How do you hold on to a protein surface that is greasy in the middle and charged around the rim? That is the problem posed by the insertion element IS150 protein InsJ-like helix-turn-helix domain-containing protein from Halorubrum. The binder here is a minibinder, a small three-helix protein, and it has to bury oily side chains without stranding charges. Every structure and every binding outcome below is computed; the effects are plausible, but nobody has measured them.

Target sequence: MSITQNTTDEQYKNAEWLEQQYVAEDRSQAEIAAECGVSSSTINRWRNKFDIEKPDTAAFDMNPSGYERWRCRASGRYDEVRVHRLLATLKVDELAELEDKHVHHKSGVEWHNTLENVEVLTPAEHRKRHAGDGSAEQTV

Starting binder sequence: PSSRIDYLEFFIDSLEDYIEELKENGDDPYFIKIKEERLKEFREGLKEVEEERRRKGPMTKEEAEEELRYLLRLLRAQ

Folding the sequences together gives this model.
Amino acid sequence: MSITQNTTDEQYKNAEWLEQQYVAEDRSQAEIAAECGVSSSTINRWRNKFDIEKPDTAAFDMNPSGYERWRCRASGRYDEVRVHRLLATLKVDELAELEDKHVHHKSGVEWHNTLENVEVLTPAEHRKRHAGDGSAEQTV
Amino acid sequence: PSSRIDYLEFFIDSLEDYIEELKENGDDPYFIKIKEERLKEFREGLKEVEEERRRKGPMTKEEAEEELRYLLRLLRAQ
């Protein structure tokens, strides 16, 4: 079956159509661009012209290693966040203190994310914690 | 979110919704209690961040966006 490319050309210049694709159907700009035969930057320009944005969404789950993560989309940006690291940003006086640091669970229970149970360690300190009791727990 | 404070608020709202979902599903009460303690700690931490911002004065939009980008980089680091 032949597909007429003329029916999808320039559809992105229709605000209602573009919002349907981008927001309601949650398609990426790259997917829409490919369908329309244009660049992603073209879709981006028209989307911005119409002020079309995806709604903010979020969910919690566990990664395969048992660490809690928060998956979020905000202002078109997608993040996967390890909850223990976000919590650690509240334990420090300055965000720079987290540069090149590990976040460790004192109890060894990687989903137990409370201020009392998490601590910020240098890589050397983290190695020492595990070597001292013989356990081989890995955290990031 | 356009600032660190906005990002933390978004997280807190997400966690509140998640806790309500766990309760509606009849999940383990001990597990729910840990999430509620985490929620309390994030609320208290946000309050401290807000107080520090008041003492230091407001950021420009550009400065707040830079701080948020820095935060996100730290969260992604290994």

The target's greasy patch includes L86, L87, L90 and L95 on its helices, with F60 and W70 on nearby strands. Around it lie charged residues such as E68, R82, R85 and E94, and a loop carrying W111. In the starting model, the binder's helix 1 lays F10, F11 and L8 across the strands and the patch, helix 2 reaches towards the W111 loop, and helix 3 runs along L95 and R85. Each mutant below is compared with the parent sequence, meaning the best design so far.

Does E41D undermine what the parent sequence already does well against the target? Prediction: no, it builds on it, and binding is expected to be better. In helix 2, the binder's E41 packs against the target's L115. D41 keeps that packing, and its side chain adds a hydrogen bond to the L115 backbone. Nearby, R38 gains a hydrogen bond to the N113 backbone and K56 a salt bridge with E94, while K35 loses its salt bridge with E68. The extra polar contacts may explain the gain, though the model doesn't say which matters most. This change is carried forward, so D41 is now part of the parent sequence.

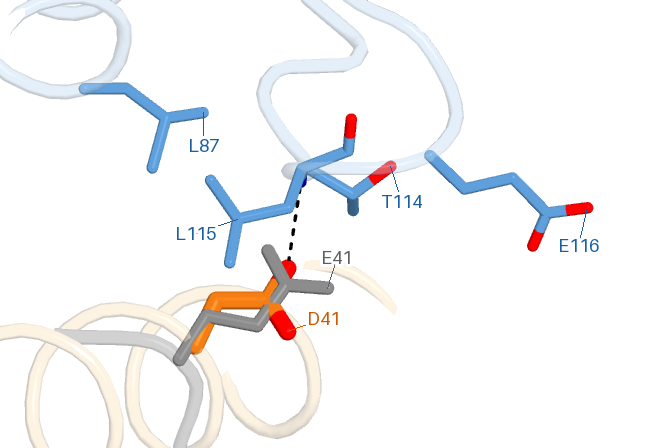
E41D on the binder, with the old side chain in gray, the new one in orange and the target's L87, T114, L115 and E116 in blue. In every panel, a dashed line is a polar contact in that particular model; the description keeps to bonds found in a majority of the models.

Can F10H be regarded as beneficial for engaging the target? Prediction: no, it is inconsequential, with binding about the same. F10, in helix 1, packs on the target's D56, A58, W70, C72 and A74. H10 is smaller and more polar, and it keeps only W70. Perhaps that one surviving contact does much of the work here. The parent sequence stays as it was.

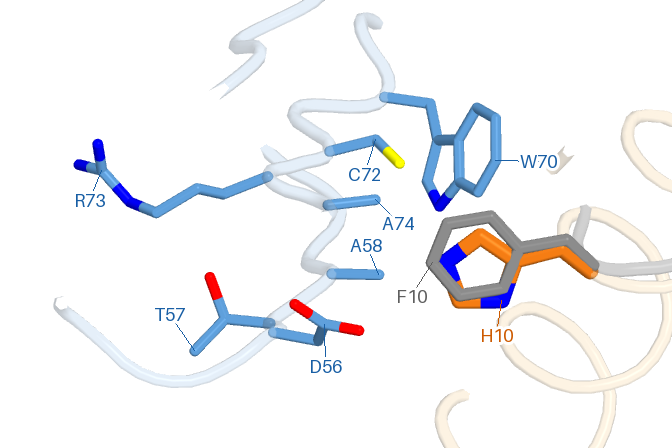
F10H on the binder, beside the target's D56, T57, A58, W70, C72, R73 and A74.

After E37H, does the binder attach to the target better than before? Prediction: no, about as before. E37, in helix 2, packs on the target's T114 and sits near E116, a residue of the same charge. H37 still packs on T114 and removes that like-charge pairing. The relief doesn't show up as stronger predicted binding, so the repulsion may have cost little. The change is not kept.

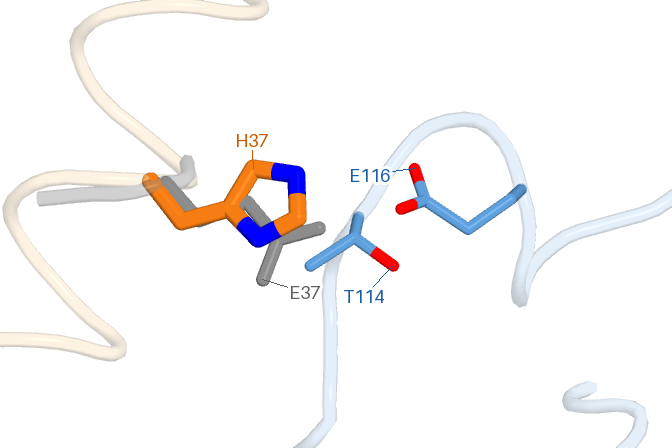
E37H on the binder, beside the target's T114 and E116.

Suppose someone swaps in P1S, L8M, Y70V and L71Y together. Is that an upgrade for binding? Prediction: no, more of a wash. In the N-terminal loop, P1 packs on the target's A74, and S1 makes only glancing contacts. In helix 1, M8 loses L86 and merely grazes L90. In helix 3, V70 gives up the packing on A96 and E99, and the hydrogen bond to E99, that Y70 had. Y71, by contrast, holds T89 and L95 as L71 did, and adds L86. Gains at 71 may offset losses elsewhere, but the four changes can't be separated. The parent sequence stands.

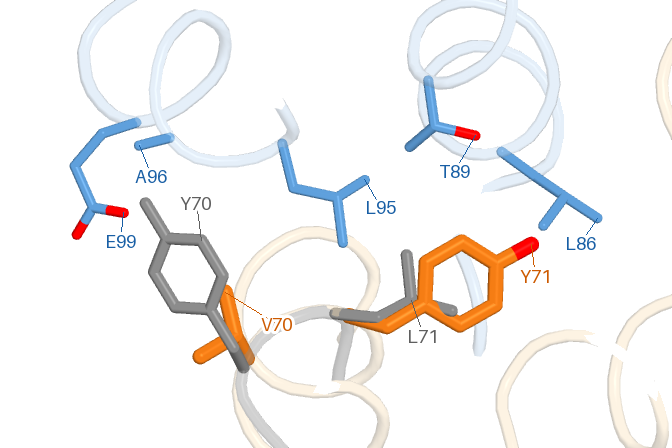
L71Y and Y70V on the binder, beside the target's L86, T89, L95, A96 and E99.

Does A77G weaken what the parent sequence has going for it? Prediction: no, it keeps pace. A77 lies in the loop after helix 3, where its backbone hydrogen-bonds to the target's R82 and R85. G77 keeps the bond to R82 and loses the one to R85. Because the backbone makes these bonds, the side chain may matter little. The change is set aside.

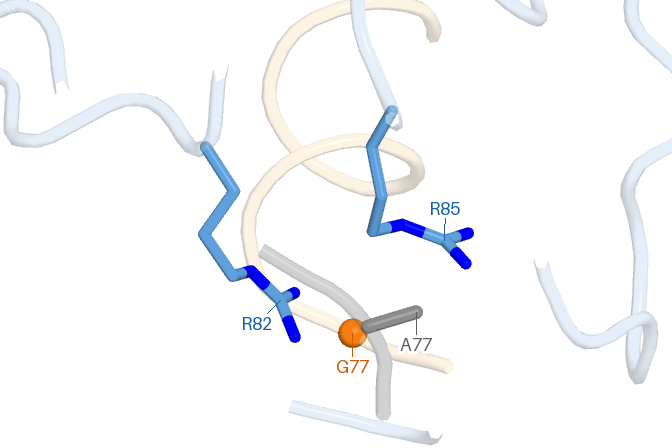
A77G on the binder, beside the target's R82 and R85.

Can the combination F11Y, F31W, G45R and E52I be called beneficial? Prediction: no, it is inconsequential. In helix 1, Y11 keeps the target's F60, W70 and L86 but loses V83. The other three sit in helix 2. W31 stays on W111, as F31 did. R45 packs on L90, and its side chain hydrogen-bonds to the V92 backbone. I52 has no steady contact, where E52 had sat near the like-charged E94. Elsewhere, R4 loses its hydrogen bond to the T89 backbone and L8 loses its packing on L86 and L90. Gains and losses may cancel, with no way to assign shares. Nothing is carried forward.

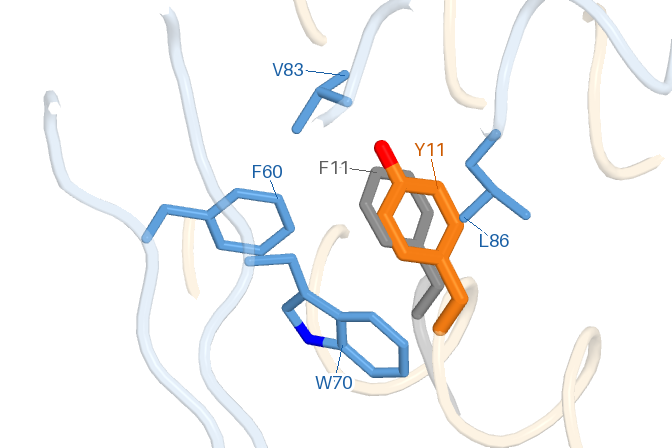
F11Y on the binder, beside the target's F60, W70, V83 and L86.

With F11I alone, does the binder hold on better? Prediction: no, about as before. F11 is a helix 1 aromatic packed on the target's F60, W70, V83 and L86. I11 keeps W70 and L86 only. Some neighbours slip as well: L8 loses L86 and S14 loses F60, while Y30 gains W111. The replacement is still greasy, which may be enough for this patch. The parent sequence remains.

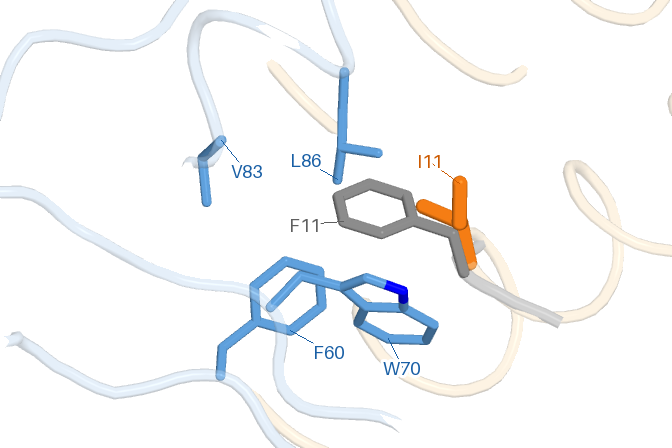
F11I on the binder, beside the target's F60, W70, V83 and L86.

Suppose A77 becomes leucine instead, as A77L. Is the mutant an upgrade? Prediction: no, it is a wash. L77 keeps the backbone hydrogen bond to the target's R82 and loses the one to R85, much as glycine did. L75, in helix 3, also loses its backbone hydrogen bond to R82. The larger side chain finds no steady contact of its own, which may be why it adds nothing. It is not adopted.

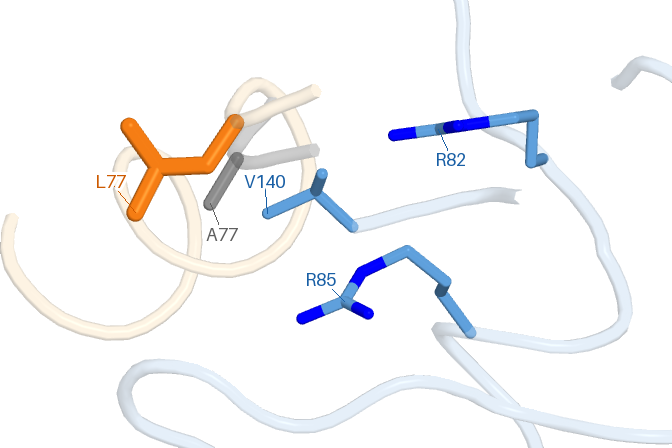
A77L on the binder, beside the target's R82, R85 and V140.

Does F10L undermine the parent sequence's grip? Prediction: no, it keeps pace. L10 holds the target's W70 and C72 but lets go of D56, A58 and A74. As with histidine at this position, contact with W70 persists, and that may be what counts. F10 stays.

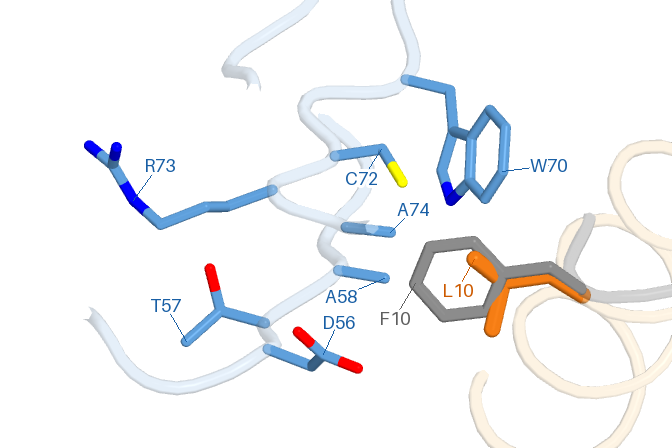
F10L on the binder, beside the target's D56, T57, A58, W70, C72, R73 and A74.

Is Y70D beneficial for engaging the target? Prediction: no, it is inconsequential. Y70, in helix 3, packs on the target's L95, A96 and E99 and hydrogen-bonds to E99. D70 has no steady contact at all. On contacts alone one would expect a loss, so they don't explain this result. The parent sequence is unchanged.

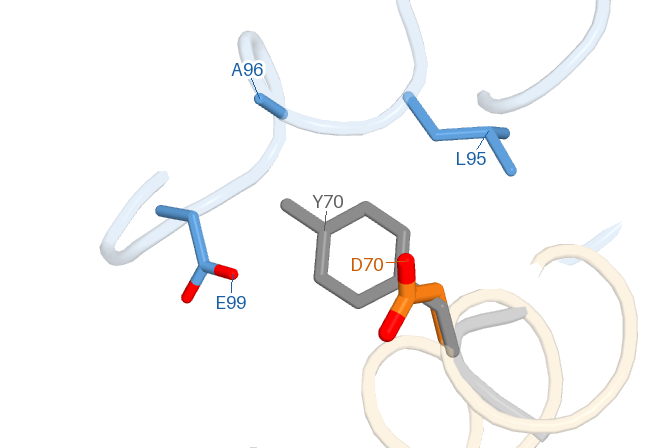
Y70D on the binder, beside the target's L95, A96 and E99.

Does V49D improve the binder's hold? Prediction: no, binding stays about as before. V49, in helix 2, only grazes the target's L90, and D49 touches nothing steadily. Elsewhere R4 loses its hydrogen bond to the T89 backbone and L8 loses L90, while R38 picks up V83. A position with so little contact may simply have little to lose. The change is dropped.

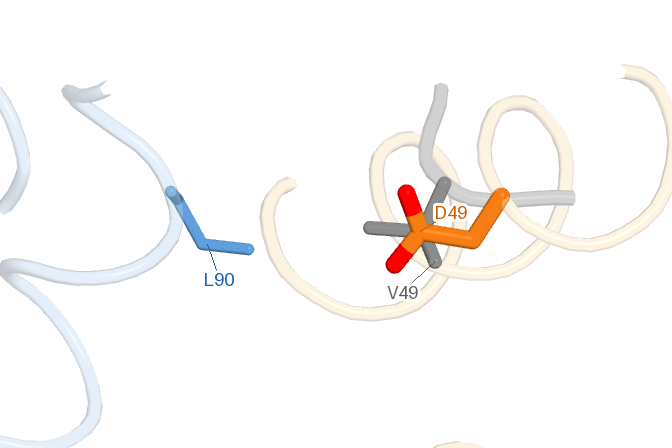
V49D on the binder, beside the target's L90.

Suppose the aspartate gained earlier is replaced, as D41A. Is that an upgrade? Prediction: no, more of a wash. A41 still packs on the target's L115 but can't make the side-chain hydrogen bond to its backbone. L8 also loses L86 and L90, and Y30 gains W111. So that hydrogen bond may be less decisive than it first appeared. D41 stays in the parent sequence.

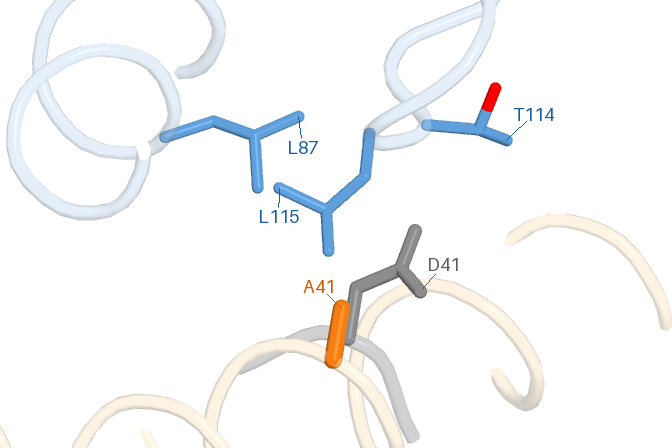
D41A on the binder, beside the target's L87, T114 and L115.

Does E67L undermine what already works? Prediction: yes, and by a wide margin; binding is expected to be far worse. E67, in helix 3, only brushes the target's L95. With L67, the modelling no longer settles on a trustworthy placement of the binder, so there are no new contacts to read. The old ones are too slight to explain so large a drop. E67 is retained.

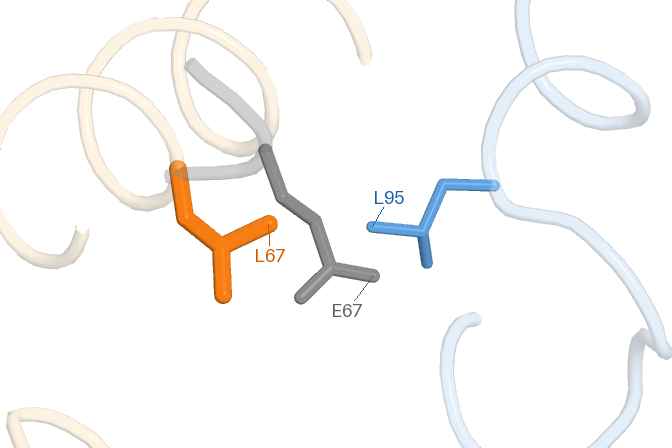
E67L on the binder, beside the target's L95.

Can R4F, D17N, E52K and L75T, taken together, be regarded as beneficial? Prediction: yes, the set is beneficial, with better binding expected. In helix 1, R4 packs on the target's L95 and hydrogen-bonds to the T89 backbone; F4 packs on both residues instead. N17, also in helix 1, touches nothing, like D17 before it. In helix 2, E52 sat near the like-charged E94, whereas K52's side chain hydrogen-bonds to the D93 backbone. In helix 3, T75 gives up V81 and L86 but keeps R85 and a backbone-to-backbone hydrogen bond with R82. A77 now pairs backbone to backbone with E80. A greasy ring on a greasy patch and a positive charge near acids both make sense, but no single change can claim the credit. All four are carried forward.

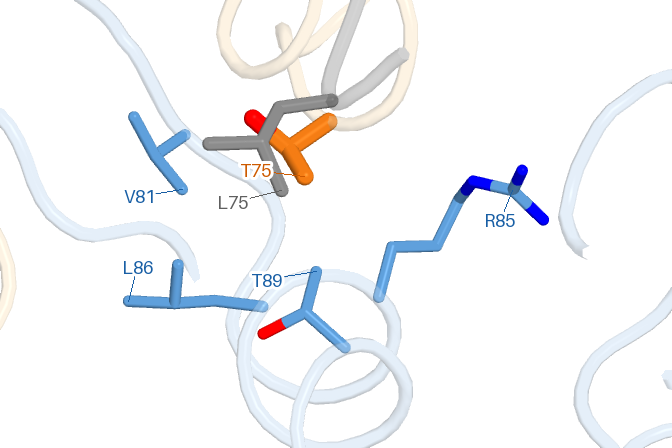
L75T on the binder, beside the target's V81, R85, L86 and T89.

After L8R, does the binder attach better than before? Prediction: no, it attaches less well. L8, in helix 1, packs on the target's L86 and L90, and R8 keeps only L90. F4 loses T89, and R38 loses its hydrogen bond to the W111 backbone. A charged side chain is probably a poor match for this oily spot. L8 stays.

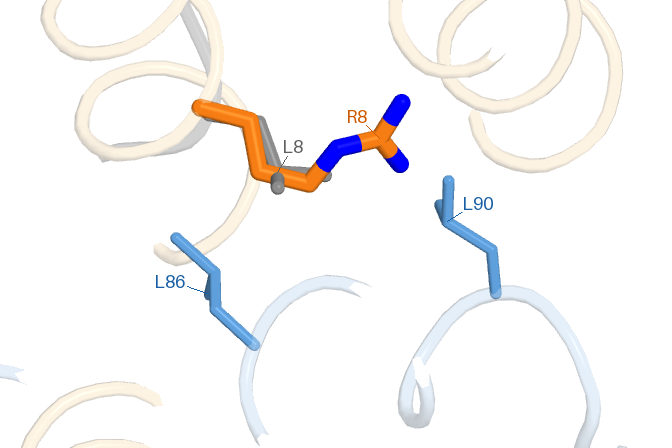
L8R on the binder, beside the target's L86 and L90.

Suppose L15M, D41G, K56R and T75Q go in together. Is the mutant an upgrade? Prediction: no, a downgrade. In helix 1, M15 still packs on the target's F60. In helix 2, R56 keeps the salt bridge with E94, but G41 barely meets L115 and loses the hydrogen bond to its backbone. In helix 3, Q75 keeps R85 and a backbone hydrogen bond to R82. Meanwhile F4 loses L95, and R38 loses its hydrogen bonds to the W111 and N113 backbones. Those lost contacts may account for the drop, but the four changes can't be untangled. None is kept.

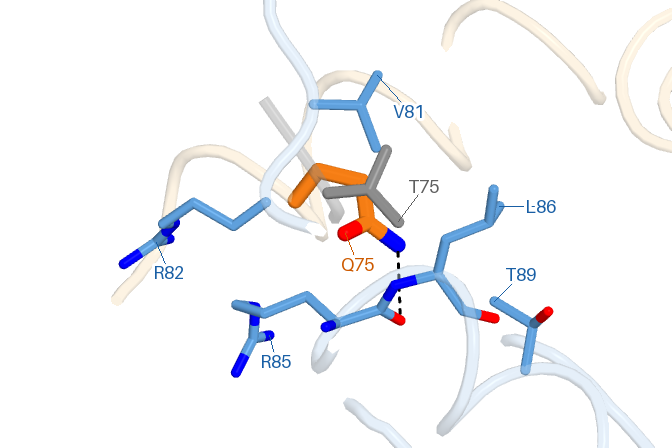
T75Q on the binder, beside the target's V81, R82, R85, L86 and T89.

Do F4W, S14K, L15I and Q78D together undermine the parent sequence? Prediction: yes, they undermine it, and binding is expected to be worse. Three sit in helix 1. W4 holds the target's T89 and L95, just as F4 did. K14 packs on A58 and W70, but loses F60 and the hydrogen bond to W70 that S14 made. I15 only skims F60. D78, at the C-terminal end, has no steady contact. Y7 also loses its hydrogen bond to D79. Weaker contact around F60 and W70 may be part of the cause, though the blame can't be divided. The parent sequence stands.

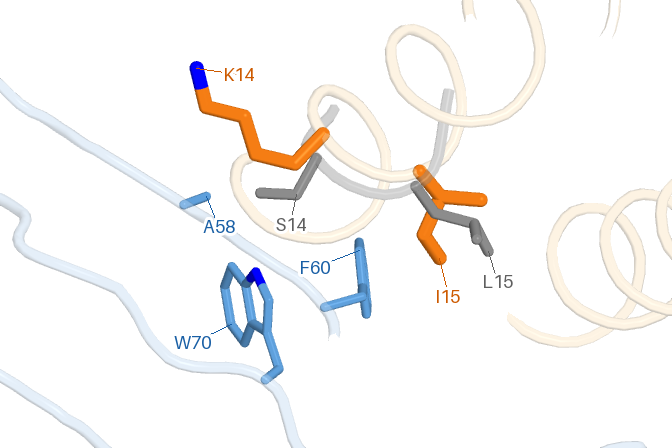
S14K and L15I on the binder, beside the target's A58, F60 and W70.

The best design overall is therefore the start plus E41D, R4F, D17N, E52K and L75T. It is predicted to bind far better than the starting sequence.

Final binder sequence: PSSFIDYLEFFIDSLENYIEELKENGDDPYFIKIKEERLKDFREGLKEVEEKRRRKGPMTKEEAEEELRYLLRLTRAQ

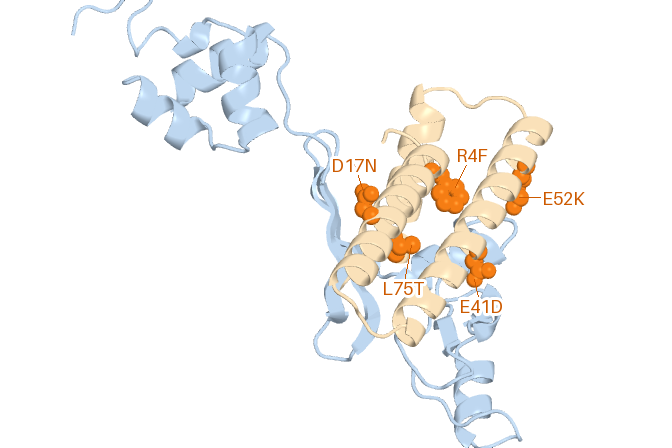
The whole final complex, with the target in pale blue, the binder in pale orange and the side chains that differ from the start shown as orange spheres.

What does this target want from a binder? The predictions favor a greasy helix 1. L8 should stay oily, since arginine there is predicted to weaken binding. Positions 10 and 11 touch a lot of the target yet tolerate substitution: histidine or leucine at 10, and isoleucine at 11, leave predicted binding about level. Phenylalanine at 4 suits T89 and L95, but it was only tried alongside other changes. S14 and L15 are best left alone, with the same caveat.

On helix 2, aspartate at 41 is favored over glutamate, although alanine does about as well as aspartate. R38 reaches the W111 loop, and lysines at 52 and 56 suit the acidic D93 and E94, as far as the contacts show. On helix 3, the firmest warning is to avoid leucine at 67, for reasons the contacts don't reveal. Y70 makes good-looking contacts that seem dispensable, and threonine at 75 belongs to a winning set without being proven on its own. At 77, the backbone seems to matter more than the side chain.

Y7, F42 and L74 also line the modelled interface, but they were never varied, so their importance is a reading of contacts alone.